# A nanobody against the Aeropyrum pernix SUI1 homolog

The starting design is a nanobody that rests mainly through its CDR3 loop, with some help from CDR2, on the protein translation factor SUI1 homolog from Aeropyrum pernix. All structures and binding effects described here are computed, and none has been measured in a laboratory.

Target sequence: MMDESLCGGLPPEICEQLSVEEQIIKIRLEKRRFGREVTIIEGINEKEFNLKKLASTLKSRLATGGTAKNGRIELQGDHRHRVKKILVELGFPEENITIID

Starting nanobody: DVQLVESGGGLVQPGGSLRLSCAASGFTDSLDLMGWFRQAPGKEREFIGAILLDSGSTYYAVSEKGRFTISRDNSKNTLYLQMNSLRPEDTAVYYCAANLEWLGIRLIKFYDYWGQGTLVTVSS

Computed backbone of the complex, before any changes:
């Protein structure tokens, strides 16, 4: 077990940030009334990323509506693959991003 | 336009301490984010720590084990990196970086403004 290499004697709040840095960003589709589809992005740490600014960037690049609230970003339409591409271009590790079909 | 100038680098023995300074000039009242990165020979530039200038919140690379501290002198537009318990593997060029708006903290792509770097050598 490599628990000391995982935390290295850091305070618990910093150790929890290390665990969050290995978390998976999930991009999923949610079906709404009247056949509307919404792309949901979850898992982005609000302490380390400005979700409102990120949502604004995504809305602009995808030419769609959406919002950031409750720790997630919602975008109108099915943009799951384009969102992953944009997040990688912004510097998010591709291996940390999972599309849920 | 924002300009960043690092200073305070030099030769230091293992176990020693060093304080780096980053003087910011230009339109510094509009900065949201300042941070420190380093690049050892043959390695990629890596995140050390950062501060959000509005809130004062600080962020550190997990690997630093509390050896490095970021502070700021608001009256002088100066960012500091206090480095303690230095080791030979801390030898690198240290860069100050900044951005007008913060999108994220830990990646080089989130910083538009960079200093020229200051060399820190940790050796006997």
């Amino acid at each position: 077990m490599m628990d000391e290499s995982l935390c290295g004697g850091l305070p618990p709040e910093i150790c929890e940030q290390l665990s969050v840095e290995e978390q998976i960003i999930k991009i999923r589709l949610e079906k709404r009334r009247f056949g509307r589809e919404v792309t949901i992005i979850e898992g982005i740490n609000e302490k380390e990323f400005n979700l409102k600014k990120l949502a604004s960037t995504l809305k602009s690049r995808l030419a769609t509506g959406g919002t950031a609230k409750n720790g997630r970003i919602e975008l109108q339409g099915d943009h799951r693959h384009r969102v992953k591409k944009i997040l990688v271009e912004l510097g998010f590790p591709e291996e940390n991003i999972t599309i849920i079909d | 336009d924002v300009q960043l100038v690092e200073s305070g680098g030099g030769l230091v023995q293992p176990g020693g301490s060093l304080r780096l300074s980053c003087a910011a000039s230009g339109f510094t009242d509009s900065l949201d984010l300042m941070g420190w990165f380093r690049q050892a020979p043959g390695k990629e530039r890596e995140f050390i720590g950062a501060i959000l200038l509005d809130s004062g919140s600080t962020y550190y690379a997990v690997s630093e084990k509390g050896r490095f501290t970021i502070s700021r002198d608001n009256s002088k537009n100066t960012l500091y990196l206090q480095m303690n318990s230095l080791r030979p593997e801390d030898t690198a060029v240290y860069y100050c970086a900044a951005n007008l708006e913060w999108l994220g903290i830990r990646l080089i792509k989130f910083y538009d403004y960079w200093g020229q770097g200051t060399l820190v050598t940790v050796s006997s």

Residues are numbered sequentially along each chain, not by an antibody scheme. The backbones of binder Trp102, Leu103 and Ile105 hydrogen-bond to the target loop running from Glu48 to Asn50. On either side, binder Glu101 and Arg106 form salt bridges with target Lys53 and Glu48, respectively. Binder Leu107 and Lys109 reach the target's stretch from Glu89 to Gly91, binder Phe110 lies against target Phe49, and Tyr59 of CDR2 meets target Lys47 and Glu48.

Each mutant is made from, and compared with, the best design so far, called the working design.

## CDR3 and its partners on the target

What happens on changing binder tryptophan 102 to histidine, where it lies against target Glu48, Phe49 and Asn50? Predicted binding is reduced, and the mutant cannot be placed reliably on the target. The smaller, more polar ring probably covers this loop less well.

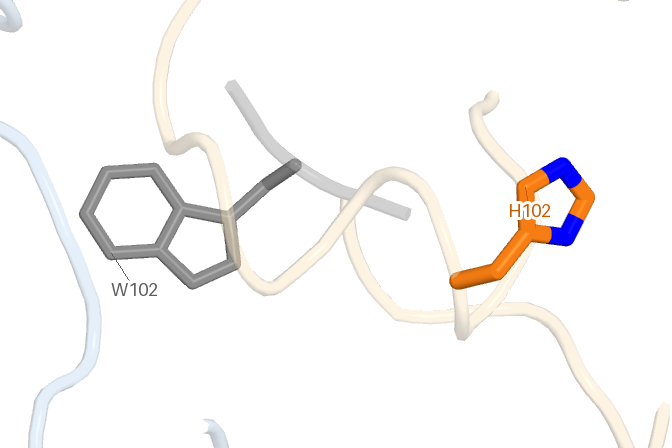
Tryptophan 102 to histidine, with the old binder overlaid on the new pose, the old side chain gray and the new one orange; target residues, blue in close-ups, are too distant to appear here. These views use one predicted model apiece and draw its polar contacts as dashes; only those that persist from model to model count as bonds in the text.

Binder Lys109 hydrogen-bonds to the backbone of target Glu89, so what follows from changing lysine 109 to tyrosine? This reduces predicted binding and leaves the pose uncertain. A rigid ring may be hard to fit so near the target's backbone.

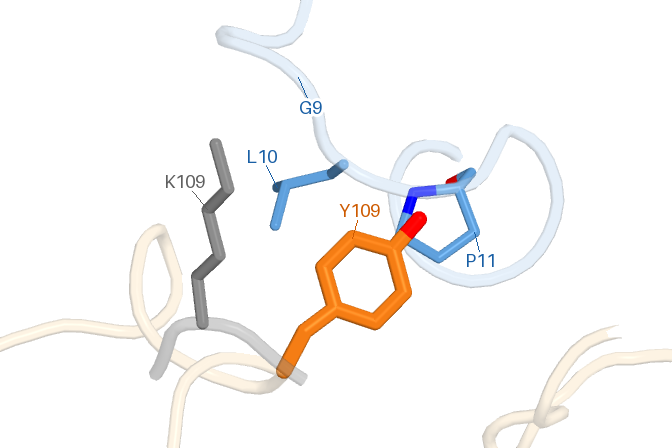
Lysine 109 to tyrosine, with the old binder overlaid on the new pose, beside target Gly9, Leu10 and Pro11.

How about lysine 109 to serine, at that same contact with target Glu89? Predicted binding is essentially unchanged, and lysine stays. Serine touches target Gly91 and hydrogen-bonds to its backbone. Binder Leu107 gains packing on target Val20 and Glu21 while binder Tyr59 and Leu103 lose some of theirs, so the changes may cancel.

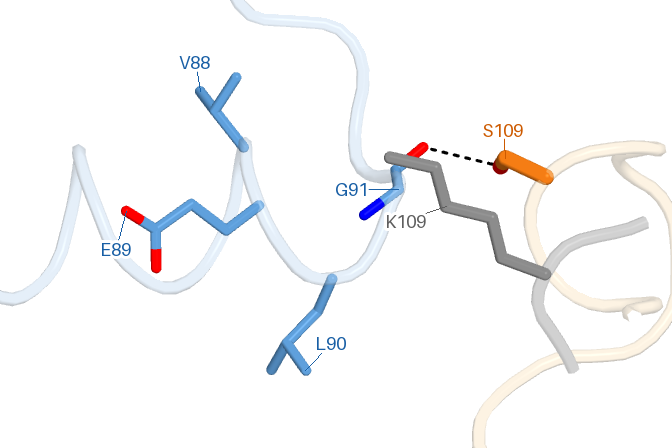
Lysine 109 to serine, with target Val88 through Gly91.

What comes of changing binder glutamate 101 to tyrosine, at the salt bridge with target Lys53? The result is reduced predicted binding, with no dependable pose. Losing the charge pair is a plausible cause, though the added bulk could also matter.

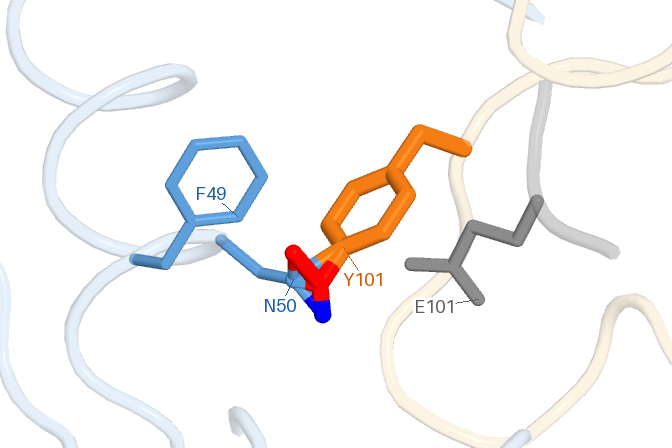
Glutamate 101 to tyrosine, with the old binder overlaid on the new pose, near target Phe49 and Asn50.

Back against target Glu48, Phe49 and Asn50, how does binder tryptophan 102 to threonine fare? Predicted binding falls, and no clear placement emerges. A short, branched side chain presumably cannot stand in for the broad ring. The starting nanobody remains the working design.

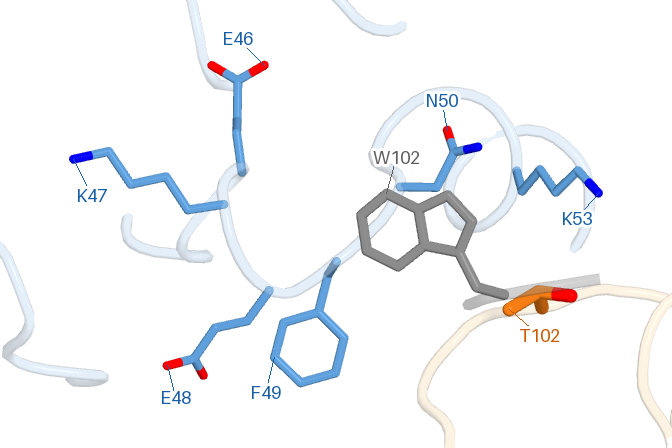
Tryptophan 102 to threonine, with target Glu46 through Asn50 and Lys53.

Binder Leu103 leans on target Lys53 and Leu54, and binder Leu107 on target Gly91. What if one mutant combines leucine 103 to isoleucine with leucine 107 to tyrosine? Predicted binding improves, and both replacements enter the working design.

Ile103 keeps the backbone hydrogen bond to target Asn50 but gives up the helix packing, Tyr107 lies on target Pro93, and binder Phe110 gains contact with target Leu90. Aromatic rings often pack well on proline, which may help here, but this mutant cannot separate the two replacements.

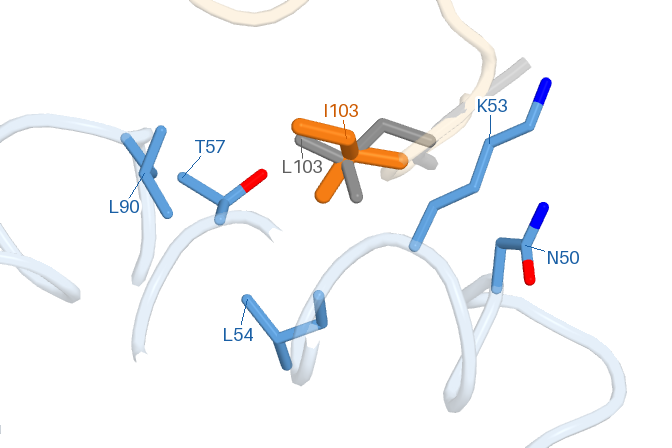
Leucine 103 to isoleucine, with target Asn50, Lys53, Leu54, Thr57 and Leu90.

## Around target Asn50 and Lys53

With binder Trp102 now resting on target Phe49 and Asn50, what does tryptophan 102 to asparagine do? It reduces predicted binding. Asparagine hydrogen-bonds to target Asn50, but the ring's packing is gone, and the binder shifts so that its Tyr107 leaves target Pro93. An added polar contact seems a poor trade for aromatic surface.

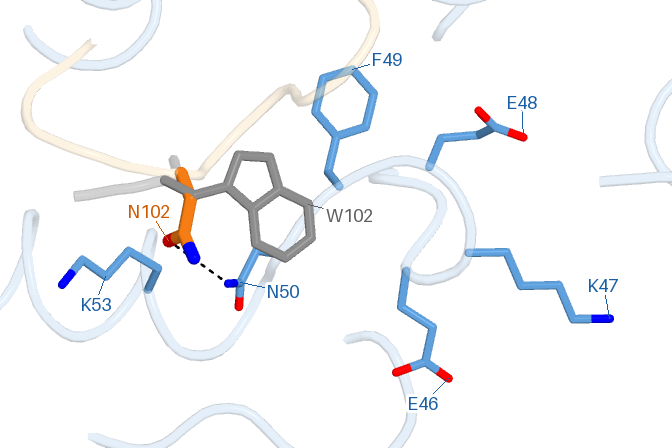
Tryptophan 102 to asparagine, with target Glu46 through Asn50 and Lys53.

And tryptophan 102 to tyrosine, against the same target residues? Predicted binding holds about level, so tryptophan is retained. Tyrosine keeps the packing and backbone hydrogen bond with target Asn50, in a shifted pose that brings binder Phe47 to target Leu18 and binder Thr58 to target Ile14. Taken with histidine, threonine and asparagine, this suggests that the position needs a large aromatic side chain.

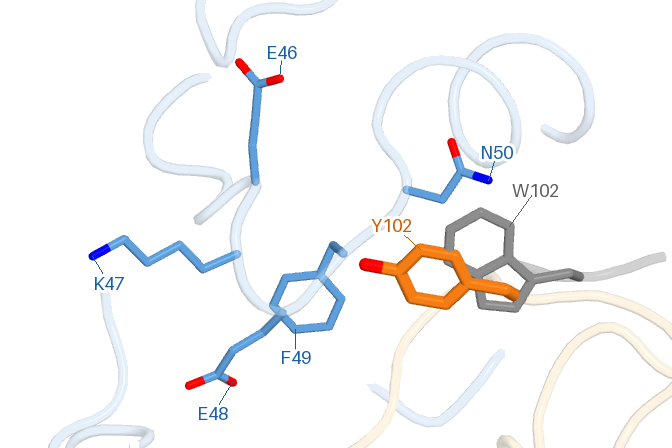
Tryptophan 102 to tyrosine, with target Glu46 through Asn50.

In the working design, target Lys53 forms a salt bridge with Asp32 of CDR1 and touches binder Glu101. What is the effect of aspartate 32 to tyrosine together with glutamate 101 to glutamine? Predicted binding is greatly reduced, and the pose becomes unreliable. Removing both negative charges probably leaves the lysine without a partner, although neither replacement can be blamed individually.

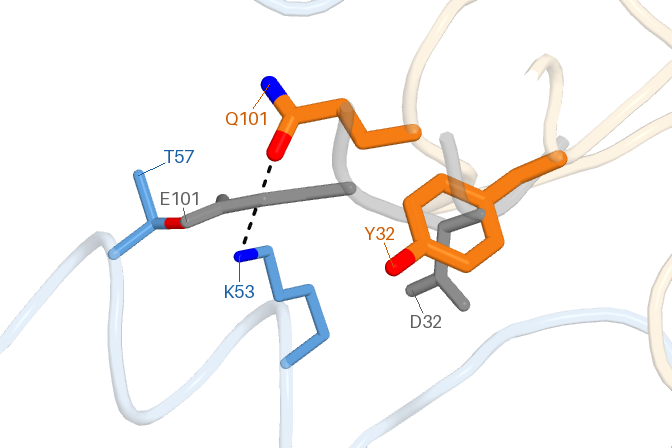
Aspartate 32 to tyrosine and glutamate 101 to glutamine, with target Lys53 and Thr57.

## The target backbone from Glu89 to Gly91

Binder Lys109 now sits against target Gly91, so how does the interface take lysine 109 to glutamate? Predicted binding drops sharply, with no trustworthy pose. The reversed charge may be repelled by target Glu89 and nearby backbone carbonyls.

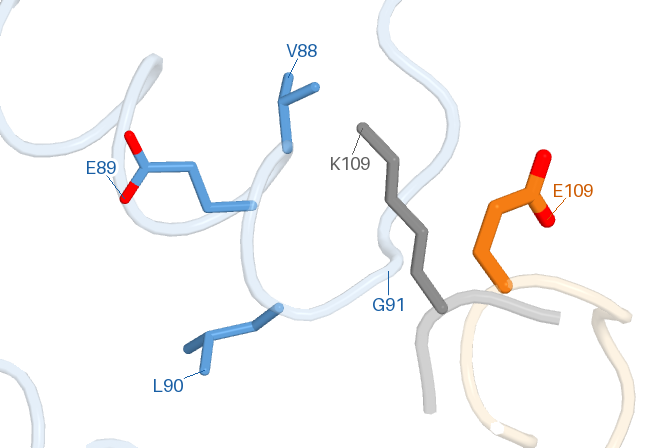
Lysine 109 to glutamate, with target Val88 through Gly91.

What about lysine 109 to glycine, at the same spot beside target Gly91? This improves predicted binding and is carried forward. The pose shifts, and Gly109 bonds backbone to backbone with target Leu90, although binder Trp102 loses its hydrogen bond to target Asn50.

Having no side chain probably lets the two backbones approach. That reading fits the other replacements here: small serine and flexible lysine are tolerated, while bulky tyrosine and acidic glutamate are disfavored.

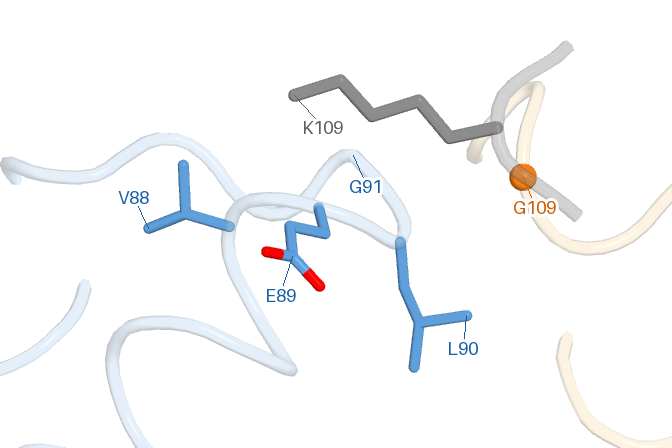
Lysine 109 to glycine, with target Val88 through Gly91.

## The target helix from Lys53 to Thr57

In this pose, binder Ile103 touches target Lys53 and Leu54. What happens on reverting isoleucine 103 to leucine? Predicted binding is about the same, and isoleucine stays. Leucine contacts target Lys53 and Leu90, and the binder moves, gaining contacts around target Ile14 to Leu18 but losing the salt bridge from its Asp32. These equally sized side chains appear roughly interchangeable here.

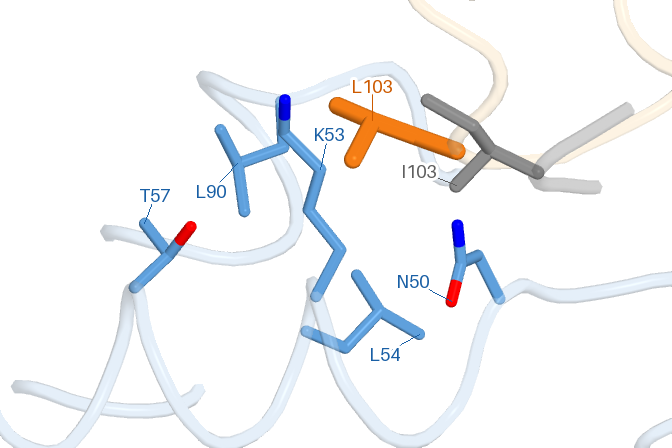
Isoleucine 103 to leucine, with target Asn50, Lys53, Leu54, Thr57 and Leu90.

Against the same target Lys53 and Leu54, how does isoleucine 103 to phenylalanine compare? Predicted binding is improved, making this mutant the working design. The ring spans target Lys53, Leu54, Thr57 and Leu90, and probably fills this largely nonpolar patch more fully than leucine or isoleucine.

As the pose adjusts, binder Glu101 takes over from Asp32 in the salt bridge with target Lys53. The backbones of binder Trp102 and Ile105 also regain their hydrogen bonds to target Asn50 and Glu48.

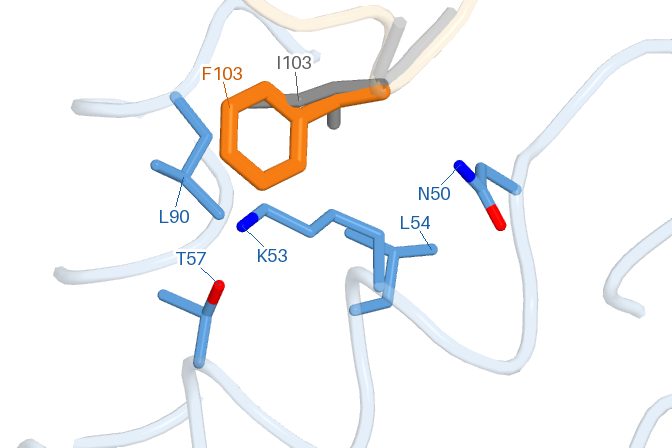
Isoleucine 103 to phenylalanine, with the old binder overlaid on the new pose, among target Asn50, Lys53, Leu54, Thr57 and Leu90.

## Around target Glu48 and Pro93

Binder Arg106 forms a salt bridge with target Glu48, so what does arginine 106 to tryptophan bring? A large reduction in predicted binding follows. Tryptophan hydrogen-bonds to Glu48 and packs against it and target Met2 and Leu6, while the shifted binder draws its Phe103 away from target Thr57. The new contacts apparently cannot make up for the lost charge pair.

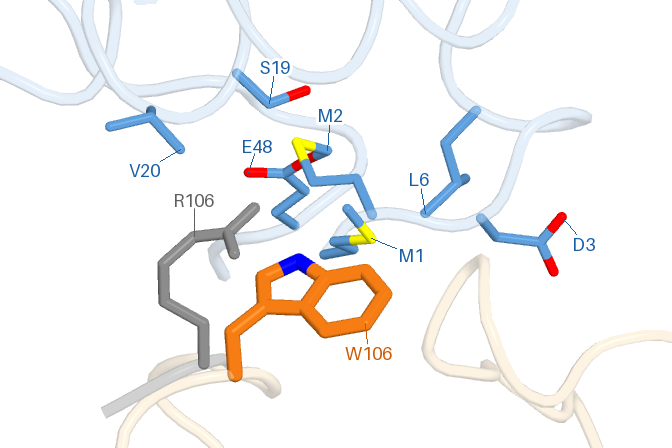
Arginine 106 to tryptophan, with target residues including Met2, Leu6 and Glu48.

Binder Gly104 only grazes target Glu48 and Phe49. What if glycine 104 to asparagine accompanies arginine 106 to asparagine, at the salt bridge with Glu48? Predicted binding is much reduced, and the mutant finds no convincing pose. The missing charge, or crowding where glycine sat, could be responsible; the two cannot be told apart here.

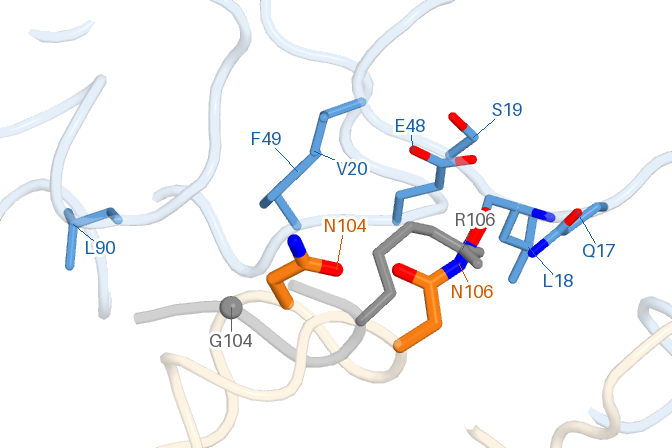
Glycine 104 to asparagine and arginine 106 to asparagine, with target Gln17 through Val20, Glu48, Phe49 and Leu90.

Binder Tyr107 lies on target Pro93 and hydrogen-bonds to target Asn96. Where does tyrosine 107 to methionine lead? Predicted binding is reduced, so tyrosine stays. Methionine still touches Pro93 but lacks the hydrogen bond, and in the altered pose binder Ile105 loses hold of target Glu48. Tyrosine's ring and hydroxyl may help hold the whole loop in place.

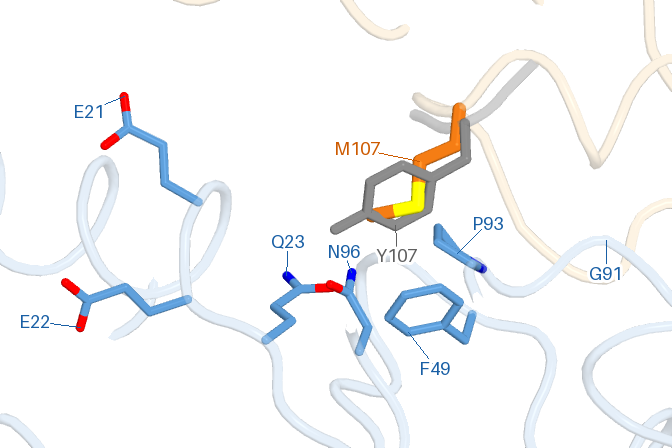
Tyrosine 107 to methionine, with target residues including Gly91, Pro93 and Asn96.

## The interface as a whole

The best design overall differs from the start by leucine 103 to phenylalanine, leucine 107 to tyrosine and lysine 109 to glycine. Its predicted binding is greatly improved over the starting nanobody's, and its interface is modelled with confidence.

Final nanobody: DVQLVESGGGLVQPGGSLRLSCAASGFTDSLDLMGWFRQAPGKEREFIGAILLDSGSTYYAVSEKGRFTISRDNSKNTLYLQMNSLRPEDTAVYYCAANLEWFGIRYIGFYDYWGQGTLVTVSS

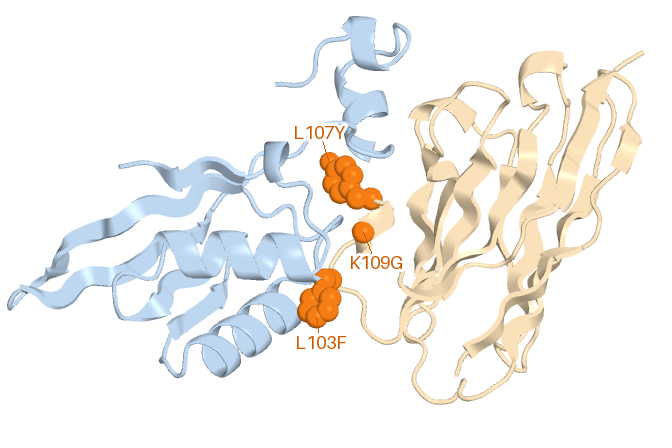
The final complex, with the target pale blue, the binder pale orange and side chains that differ from the start as orange spheres.

The predictions favor a CDR3 whose backbone bonds to target Glu48 and Asn50, surrounded by aromatic side chains. On the binder, that means tryptophan or tyrosine at 102 against target Asn50, phenylalanine at 103 between the target helix and Leu90, and tyrosine at 107 on target Pro93 and Asn96. Binder Phe110, never varied, covers target Phe49 and Leu90 through Phe92. The predictions also favor an acidic partner for target Lys53, arginine at binder position 106 for target Glu48, and glycine at binder position 109.

They disfavor smaller polar residues at binder position 102, methionine at 107, a bulky ring or negative charge at 109, and removal of the charges that face target Lys53 and Glu48.